The target is a JAB domain-containing protein from Pseudomonadota, possibly a single domain of it: MNRTTIYREPETAKAPEIEIHYKTAVRPAQRPQIQNAPDVYNIMTENGEMSRNMEYKELFYALYLNQANKLLALHKIGEGTTTAAPVDVKFIMQGAIMTNAAALIVCHNHPSGSTSPSRNDKLLTEKIRQAAELFDIRLTDSVIITADNYFSFVEEGII

And we start from this 86-residue minibinder: SYSPEALRLMDIIGNLAKRMLAKFNPEMRAKVEPELAAMVKEHMDRVKAAKDGEEQERVLMELIAKMVNLFYDSLIKQIAEEKARS

Computed backbone of the complex, before any changes:
């Protein structure tokens, strides 16, 4: 029974129903607010596994947000090869449900340093958007990051 | 008898089922709807037999995952069939 515990806000300090388990331990009052793609970049470059692998291999993460765009959980979905990593959308949606998310952002890196989305990146983003819509959850952005830069689907008008 | 979280998950499942079926053409819906109904019944029987809320929630999350799989498997088939007709 080794499930990743996903944070829910406790109603009191004495009645913990579900405890947050970020990859970094963050208290509810200190949840980062994500307003834009640079915020995503900063959070992901502070993530040790992403930092260590930024130029080595693809990692794919989901970021679950409440209605106020505060980060509820950071969820590693997969890691890939030089082609698009297989991403299991059901795991993304399970994490969103477990966190009671109102919105989600997805983020992956390109080890090559190119921020240009591939055709597969675009198709996967649309697949995730459609799945989130079934659950009445917004996909607010898809962000590609590199050591030096980022590409935001929202900033570039793709979604 | 159901935990508050289980009730929330049941509501999500009901809305998910409706939204899934709305995405399919009539031919695909005719195939998916009975399979979805059987899947929901099987899991709801397990929820009714569950000993506590944690087990209820685990079974309901399993159902949601299976519904998402059914959706994408069926959507892929629908797209392929529509492509073959054009």
């Amino acid at each position: 029974m080794n499930r990743t515990t996903i944070y829910r806000e406790p109603e009191t300090a004495k009645a913990p129903e579900i405890e947050i388990h970020y990859k970094t331990a963050v208290r509810p009052a200190q949840r980062p607010q994500i307003q834009n793609a640079p915020d995503v970049y900063n959070i992901m470059t502070e993530n040790g596994e992403m930092s260590r692998n930024m130029e080595y291999k693809e990692l794919f993460y989901a970021l679950y947000l409440n209605q106020a765009n505060k980060l509820l959980a950071l969820h590693k979905i997969g890691e890939g090869t030089t082609t698009a990593a297989p991403v299991d959308v059901k795991f993304i949606m399970q994490g969103a449900i477990m966190t009671n998310a109102a919105a989600l952002i997805v983020c992956h890196n390109h080890p090559s340093g190119s921020t240009s989305p591939s055709r597969n990146d675009k198709l996967l983003t649309e697949k995730i958007r459609q799945a989130a819509e079934l659950f009445d959850i917004r996909l607010t952005d898809s962000v590609i990051i590199t050591a030096d830069n980022y590409f935001s689907f929202v900033e570039e008008g793709i979604i | 008898s159901y935990s508050p979280e289980a009730l929330r998950l049941m509501d999500i499942i009901g809305n998910l089922a409706k939204r899934m079926l709305a995405k399919f053409n009539p031919e695909m819906r005719a195939k998916v709807e009975p399979e979805l109904a059987a899947m929901v019944k099987e899991h709801m029987d397990r929820v009714k037999a569950a000993k506590d809320g944690e087990e209820q929630e685990r079974v309901l999350m399993e159902l949601i995952a299976k519904m998402v799989n059914l959706f994408y498997d069926s959507l892929i088939k629908q797209i392929a069939e529509e492509k073959a007709r054009s």

Everything we conclude about binding comes from computed structures and computed outcomes, with nothing measured.

Let's look at the site. The target offers a helical surface with the hydrophobic residues Val89, Ile97, Met98, Ala131, Leu134 and Phe135. Around them lie the polar Lys90, Gln94, Asn100, Lys127, Glu133 and, in a loop, Asp136. The starting binder meets this surface with Arg8, Ile12, Leu16, Arg19 and Lys23 from helix 1, and Met61, Ile64, Ala65, Val68, Asn69, Phe71 and Tyr72 from helix 3. Each candidate is built on the best design so far and compared with it, and every swap is in the binder.

We begin in helix 1, where the Ile12→Phe swap is predicted to reduce affinity sharply. Ile12 rests against the target's Phe135, and with phenylalanine there the binder finds no reliable placement. Both side chains are hydrophobic, so shape is the likely problem: the ring may not fit where the smaller, branched group does. Ile12 stays.

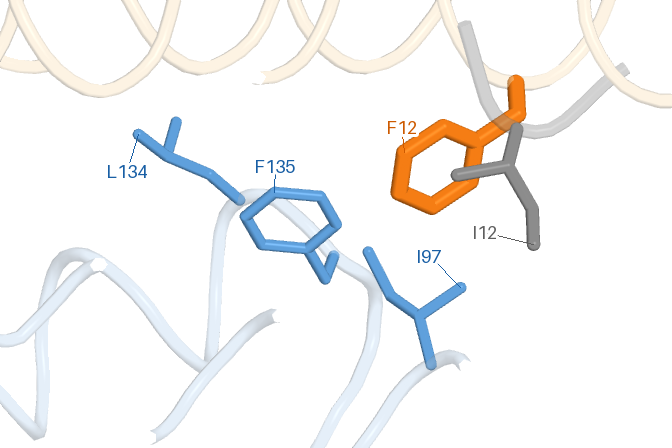
Ile12→Phe near the target's Ile97, Leu134 and Phe135, with the old side chain gray, the new one orange and target residues blue. Only one of the repeated predictions is pictured each time, with dashes for its possible hydrogen bonds; the text follows the consensus of the predictions, so the two can differ.

Next comes Arg19→Lys/Ala30→Lys/Asp45→Glu, and the predicted effect on affinity is beneficial. Arg19 hydrogen-bonds to the backbone of the target's Glu133 and leans on Leu134 and Asp136. Lysine keeps the hydrogen bond and the Leu134 contact, and forms a salt bridge with Asp136. Positions 30 and 45, in helix 2, have no lasting contact with the target before or after. Lys19 is a tempting explanation, but this candidate alone cannot divide the credit. We carry all three swaps forward.

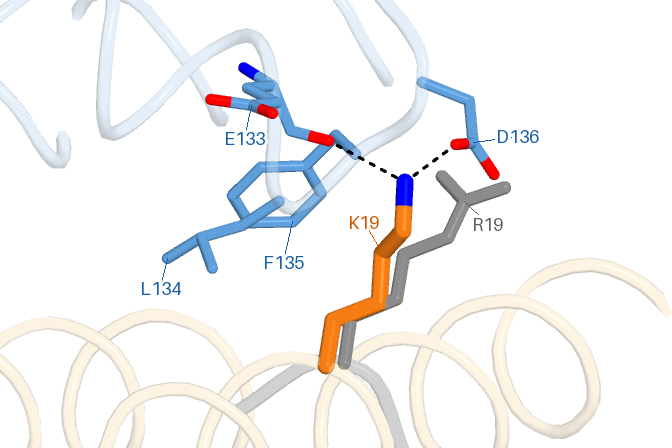
Arg19→Lys with the target's Glu133, Leu134, Phe135 and Asp136.

With Ala65→Gly in place, the binder is predicted to outperform the best design so far. In helix 3, the alanine's methyl group sits against the target's Lys90. Glycine only grazes Lys90 and Gln94, and the binder's Met61 loses its contact with the target's Met98. Less contact and a helix-weakening residue would hardly suggest a gain, but perhaps removing the methyl lets the helix settle more comfortably. We keep Gly65.

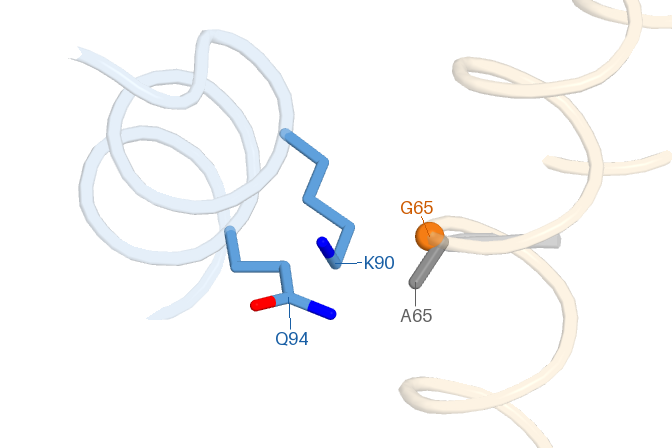
Ala65→Gly beside the target's Lys90 and Gln94.

The Phe71→Glu swap is expected to weaken binding greatly. Phe71, in helix 3, lies against the target's Leu134, while the glutamate version yields no trustworthy complex. A carboxylate is costly to pull out of water, and a leucine offers it nothing in return, which probably explains the loss. Phe71 remains.

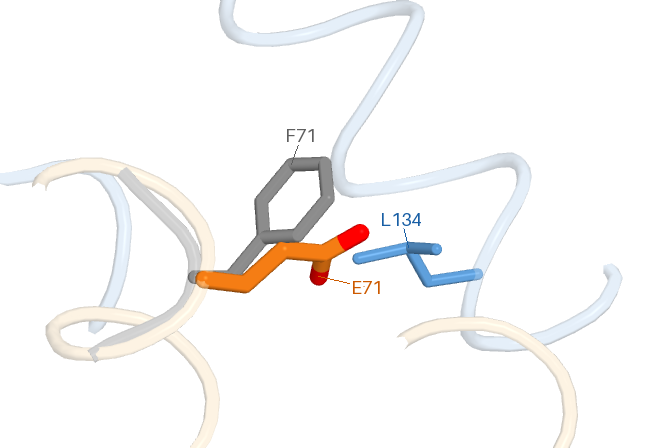
Phe71→Glu by the target's Leu134, with the variant laid onto the earlier design's pose.

For Arg8→Lys, the computed effect on affinity is strongly detrimental. From helix 1, Arg8 hydrogen-bonds to the target's Asn100 and to the backbone of Ile97. Lysine merely brushes Asn100, and the binder shifts. Its Lys19 loses the hydrogen bond to the backbone of the target's Glu133, and its Tyr72 loses those to the backbone of Lys127 and Ala131. The charge is unchanged, so the reach and branched hydrogen-bonding tip of arginine seem to be what matters. We stay with Arg8.

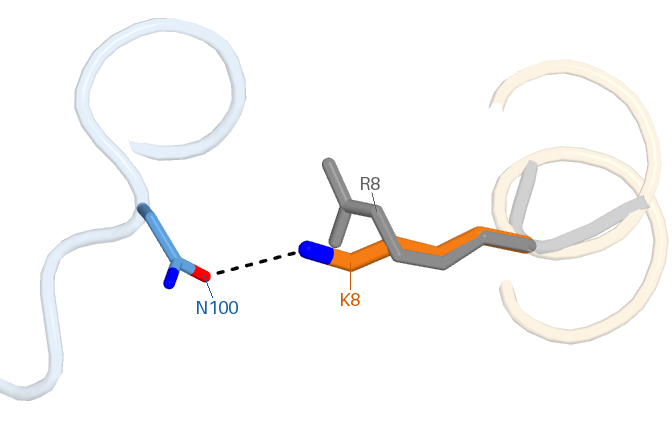
Arg8→Lys near the target's Asn100, with the old binder laid onto the new pose.

With Lys19→Arg, the binder is predicted to underperform the best design so far. This reverses one of the three earlier swaps by itself, so it does support lysine at this position. Yet arginine keeps the Glu133 backbone bond, the Leu134 contact and the Asp136 salt bridge, and also rests against Asp136. The contacts don't explain the preference. Lys19 stays.

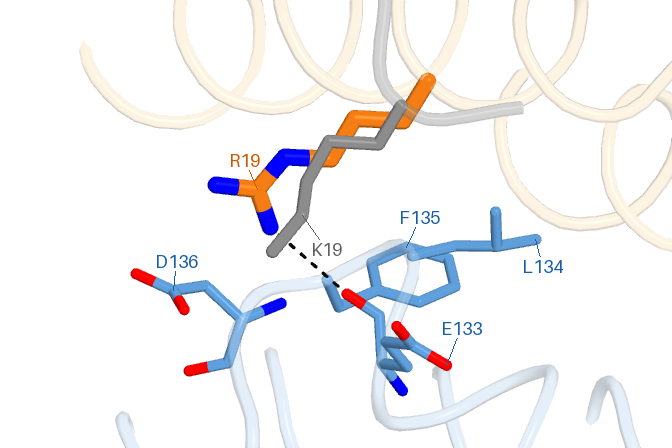
Lys19→Arg among the target's Glu133, Leu134, Phe135 and Asp136.

The Arg8→Tyr swap brings a large drop in predicted affinity. In place of arginine's bonds to the target's Ile97 and Asn100, we get no dependable binding arrangement at all. Tyrosine can donate a hydrogen bond, but from a rigid, uncharged ring that presumably cannot reproduce arginine's geometry. We set it aside.

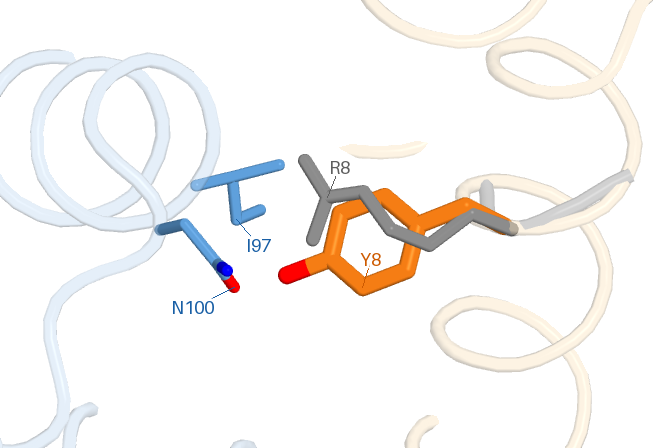
Arg8→Tyr near the target's Ile97 and Asn100, with the variant laid onto the earlier design's pose.

Now take Arg8→Pro, whose expected effect on affinity is severely detrimental. The binder has no convincing placement on the target. Proline cannot donate the hydrogen bonds that arginine makes to the target's Ile97 and Asn100, and it may also distort helix 1. Arg8 is retained.

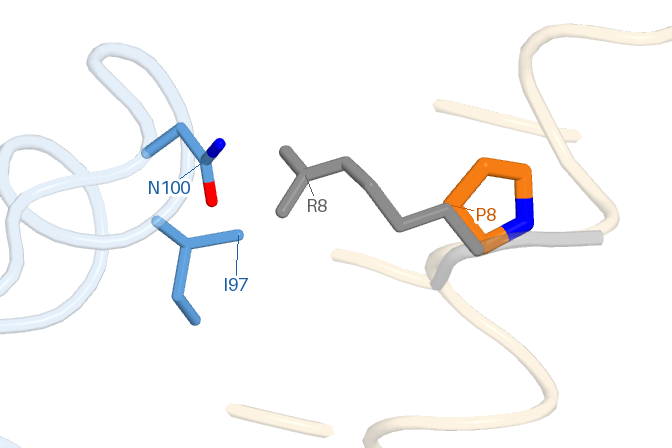
Arg8→Pro alongside the target's Ile97 and Asn100.

With Asn15→Lys, the binder roughly matches the best design so far in predicted affinity. Neither side chain at this helix 1 position keeps up a contact with the target, so the added charge apparently finds no partner. We continue with Asn15.

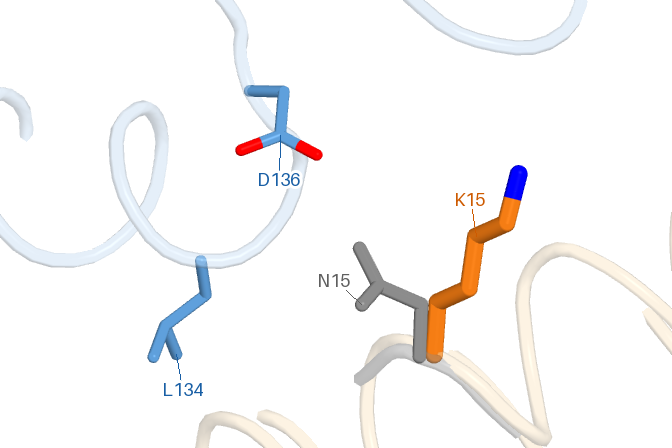
Asn15→Lys, shown with the target's Leu134 and Asp136.

The Gly65→Val swap is predicted to reduce affinity substantially. Where glycine skims the target's Lys90 and Gln94, valine presses against Lys90. The binder's Arg8 gains some packing with the target's Asn100, but Ile12 loses the target's Ile97, and the backbone hydrogen bond between the binder's Met61 and the target's Gln94 disappears. Glycine is favored over both alanine and valine, which suggests there is very little room here. Gly65 stays.

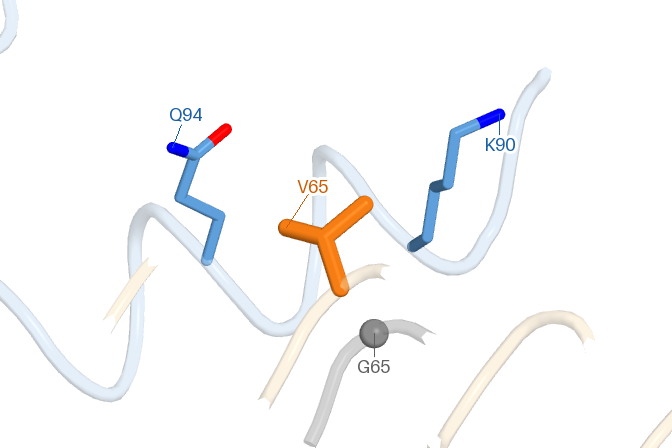
Gly65→Val next to the target's Lys90 and Gln94.

For Met61→Arg, the predicted effect on affinity is strongly beneficial. Met61, in helix 3, lies against the target's Gln94 and Ile97, with that backbone hydrogen bond to Gln94. Arginine rests on Met98 instead, and the whole binder adopts a different pose. It forms no salt bridge, so the gain may come from the rearranged interface more than from this one contact.

We carry Arg61 forward, and the new pose with it. The binder's Arg8 now hydrogen-bonds to the backbone of the target's Met98, Lys19 bonds to the backbone of Phe135, and both Lys19 and Lys23 pair with Asp136. The target's Phe135 is surrounded by the binder's Leu16, Met20, Val68, Phe71 and Tyr72.

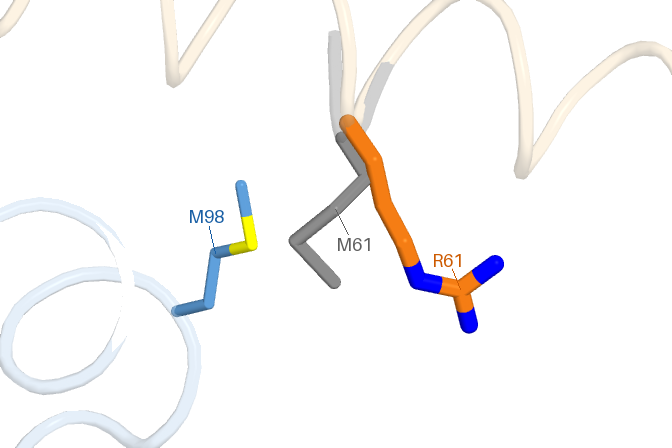
Met61→Arg at the target's Met98, with the old binder laid onto the new pose.

With Leu16→Val, the binder is predicted to fall far behind the best design so far. Leu16, in helix 1, bridges the target's Ile97 and Phe135, whereas the shorter valine meets Leu134 and Phe135, and the pose shifts. The binder's Arg8 and Lys19 return to their earlier backbone partners, Ile97 and Glu133. Its Ile12 regains Phe135, while Met20 loses it. Leucine's reach seems to help hold the newer arrangement, and we keep it.

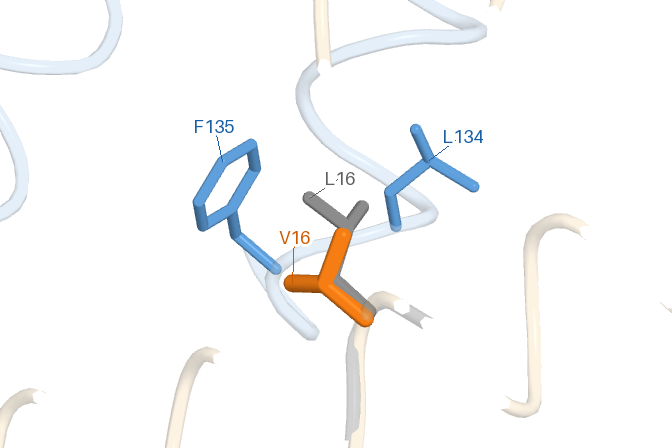
Leu16→Val with the target's Leu134 and Phe135, the old binder laid onto the new pose.

The Lys23→His swap lowers the predicted affinity. Lys23, in helix 1, forms a salt bridge with the target's Asp136, while histidine makes only glancing contact with Asp136 and Leu134. The binder's Lys19 also loses its bond to the Phe135 backbone, although Ile12 picks up the target's Ile97. Histidine is shorter and mostly uncharged, probably a poor partner for this aspartate. Lys23 remains.

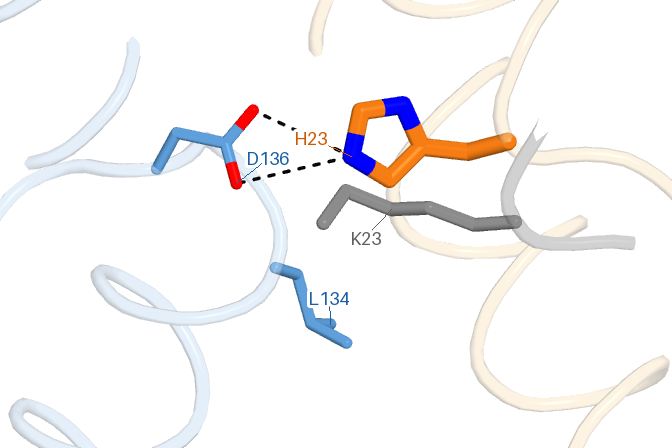
Lys23→His near the target's Leu134 and Asp136.

The computed effect of Phe71→Trp on affinity is detrimental. Either ring contacts the target's Phe135, but with tryptophan the binder's Leu16 no longer does. The larger ring may crowd a neighbor off their shared partner. We keep Phe71.

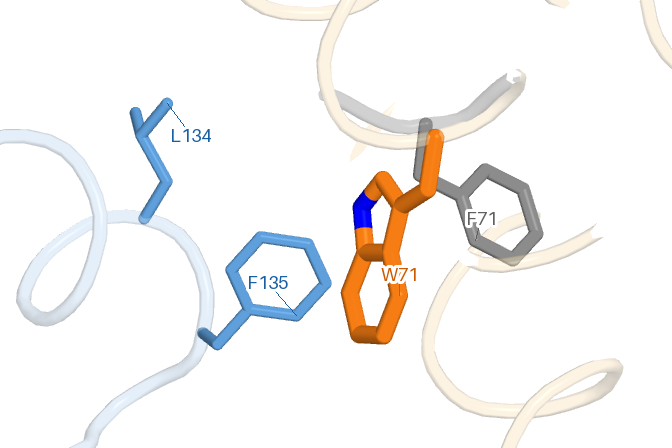
Phe71→Trp by the target's Leu134 and Phe135.

With Tyr72→Thr, the binder is expected to bind less well than the best design so far. From helix 3, Tyr72 spreads across the target's Lys90, Ala131, Leu134 and Phe135. Threonine reaches only Lys90 and Phe135, and the binder's Ile76 loses the target's Leu134. A small polar side chain evidently cannot cover this broad, largely nonpolar patch. Tyr72 stays.

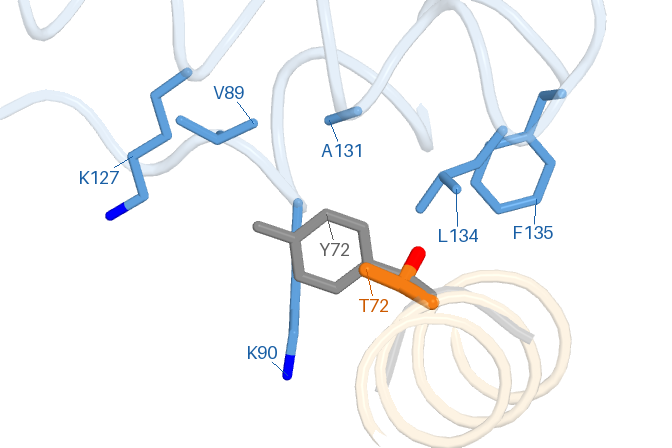
Tyr72→Thr with the target's Val89, Lys90, Lys127, Ala131, Leu134 and Phe135.

The Phe71→Leu swap is predicted to be about neutral for affinity. Leucine preserves the contact with the target's Phe135, and the binder's Ile12 gains contacts with the target's Ile97 and Asn100. An aromatic ring seems unnecessary here, but with no clear gain, Phe71 is kept.

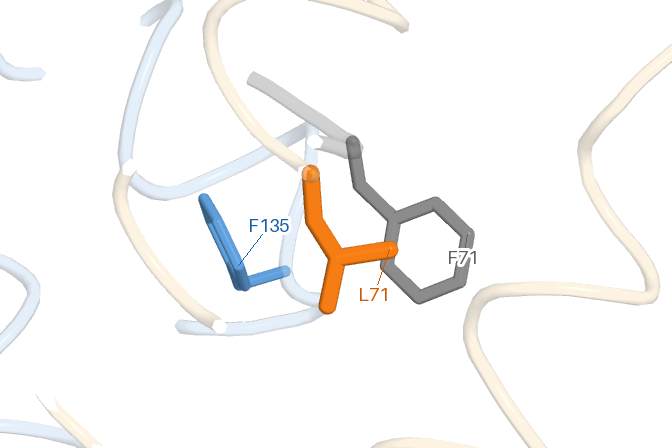
Phe71→Leu against the target's Phe135.

For Met20→Gln/Lys23→Ile/Asn69→Arg, the predicted effect on affinity is heavily detrimental. Gln20 still meets the target's Phe135, but with a polar group in place of methionine. Ile23 gives up the Asp136 salt bridge and hardly reaches Leu134. In helix 3, Asn69 touches the target's Lys90 and hydrogen-bonds to Gln94. Arginine trades that bond for a salt bridge with Asp88, while bringing its positive charge close to Lys90.

Elsewhere, the binder's Ile12 gains contact with Met98, Lys19 rests on Asp136, and a backbone hydrogen bond joins Arg61 to Gln94, but Lys19 loses its bond to the Phe135 backbone. Each swap has a plausible cost, and we cannot apportion the blame. None is carried forward.

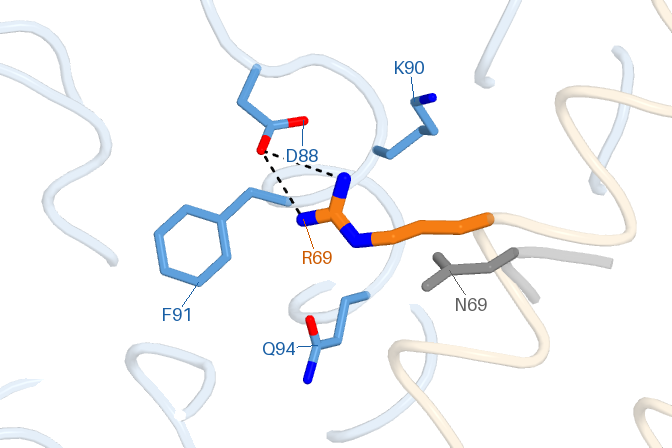
Asn69→Arg among the target's Asp88, Lys90, Phe91 and Gln94.

With Phe71→Ala, the binder is predicted to do about as well as the best design so far. Even alanine touches the target's Phe135. The binder's Lys19 and Lys23 gain contacts with Phe135 and Leu134 respectively, while Leu16 loses Ile97 and Met20 loses Phe135. These changes may offset one another, and bulk at position 71 appears dispensable. Phe71 stays.

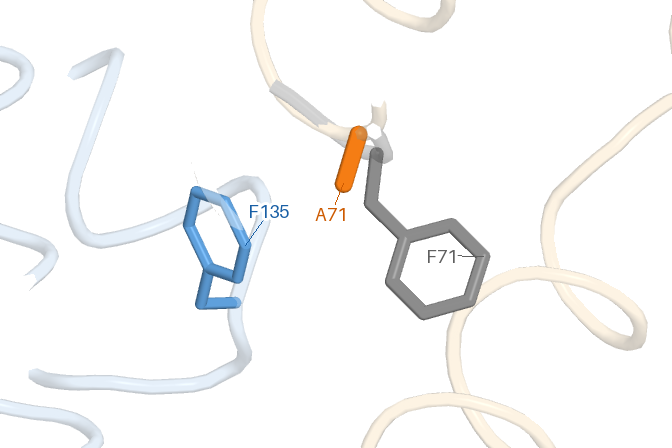
Phe71→Ala beside the target's Phe135.

That leaves Arg19→Lys/Ala30→Lys/Asp45→Glu/Met61→Arg/Ala65→Gly as the best design overall, with a confidently modelled interface and far better predicted binding than the start.

Here is its sequence: SYSPEALRLMDIIGNLAKKMLAKFNPEMRKKVEPELAAMVKEHMERVKAAKDGEEQERVLRELIGKMVNLFYDSLIKQIAEEKARS

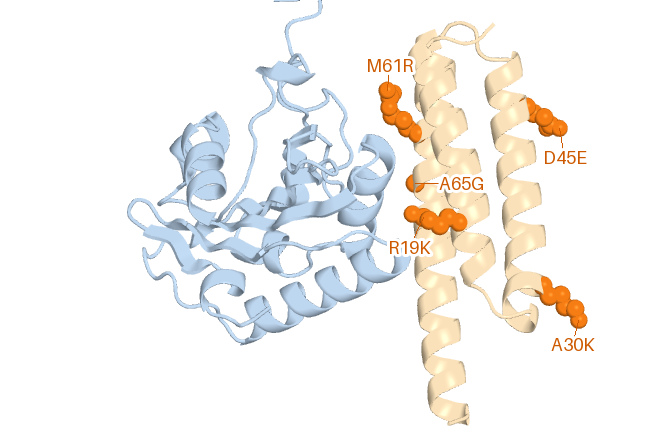
The whole final complex, with the target pale blue, the binder pale orange and side chains that differ from the start as orange spheres.

So what does this target want? The predictions favor a hydrophobic center around its Ile97, Met98, Leu134 and Phe135. On the binder, that means a leucine's reach at 16 and a broad ring like tyrosine at 72. Met20, Ile64, Val68, Leu75 and Ile76 complete the cover, though none was tested alone. Position 71 accepts alanine, leucine or phenylalanine.

At the edges, the predictions favor arginine at 8 to bond to the target's backbone, and lysines at 19 and 23 facing Asp136. They favor arginine at 61 against Met98, and glycine at 65. The binder's Asn69 and Asp73 supply polar partners for the target's Gln94 and Lys90, although their separate contributions are unknown.

The predictions argue against added bulk at 12 or 65, glutamate or tryptophan at 71, shorter side chains at 16, 23 or 72, and replacing Arg8. Even swaps that keep the charge fare worse at 8 and 19. Those two positions, along with 12 and 65, were tested only before the pose changed, so their lessons are less certain for the final arrangement.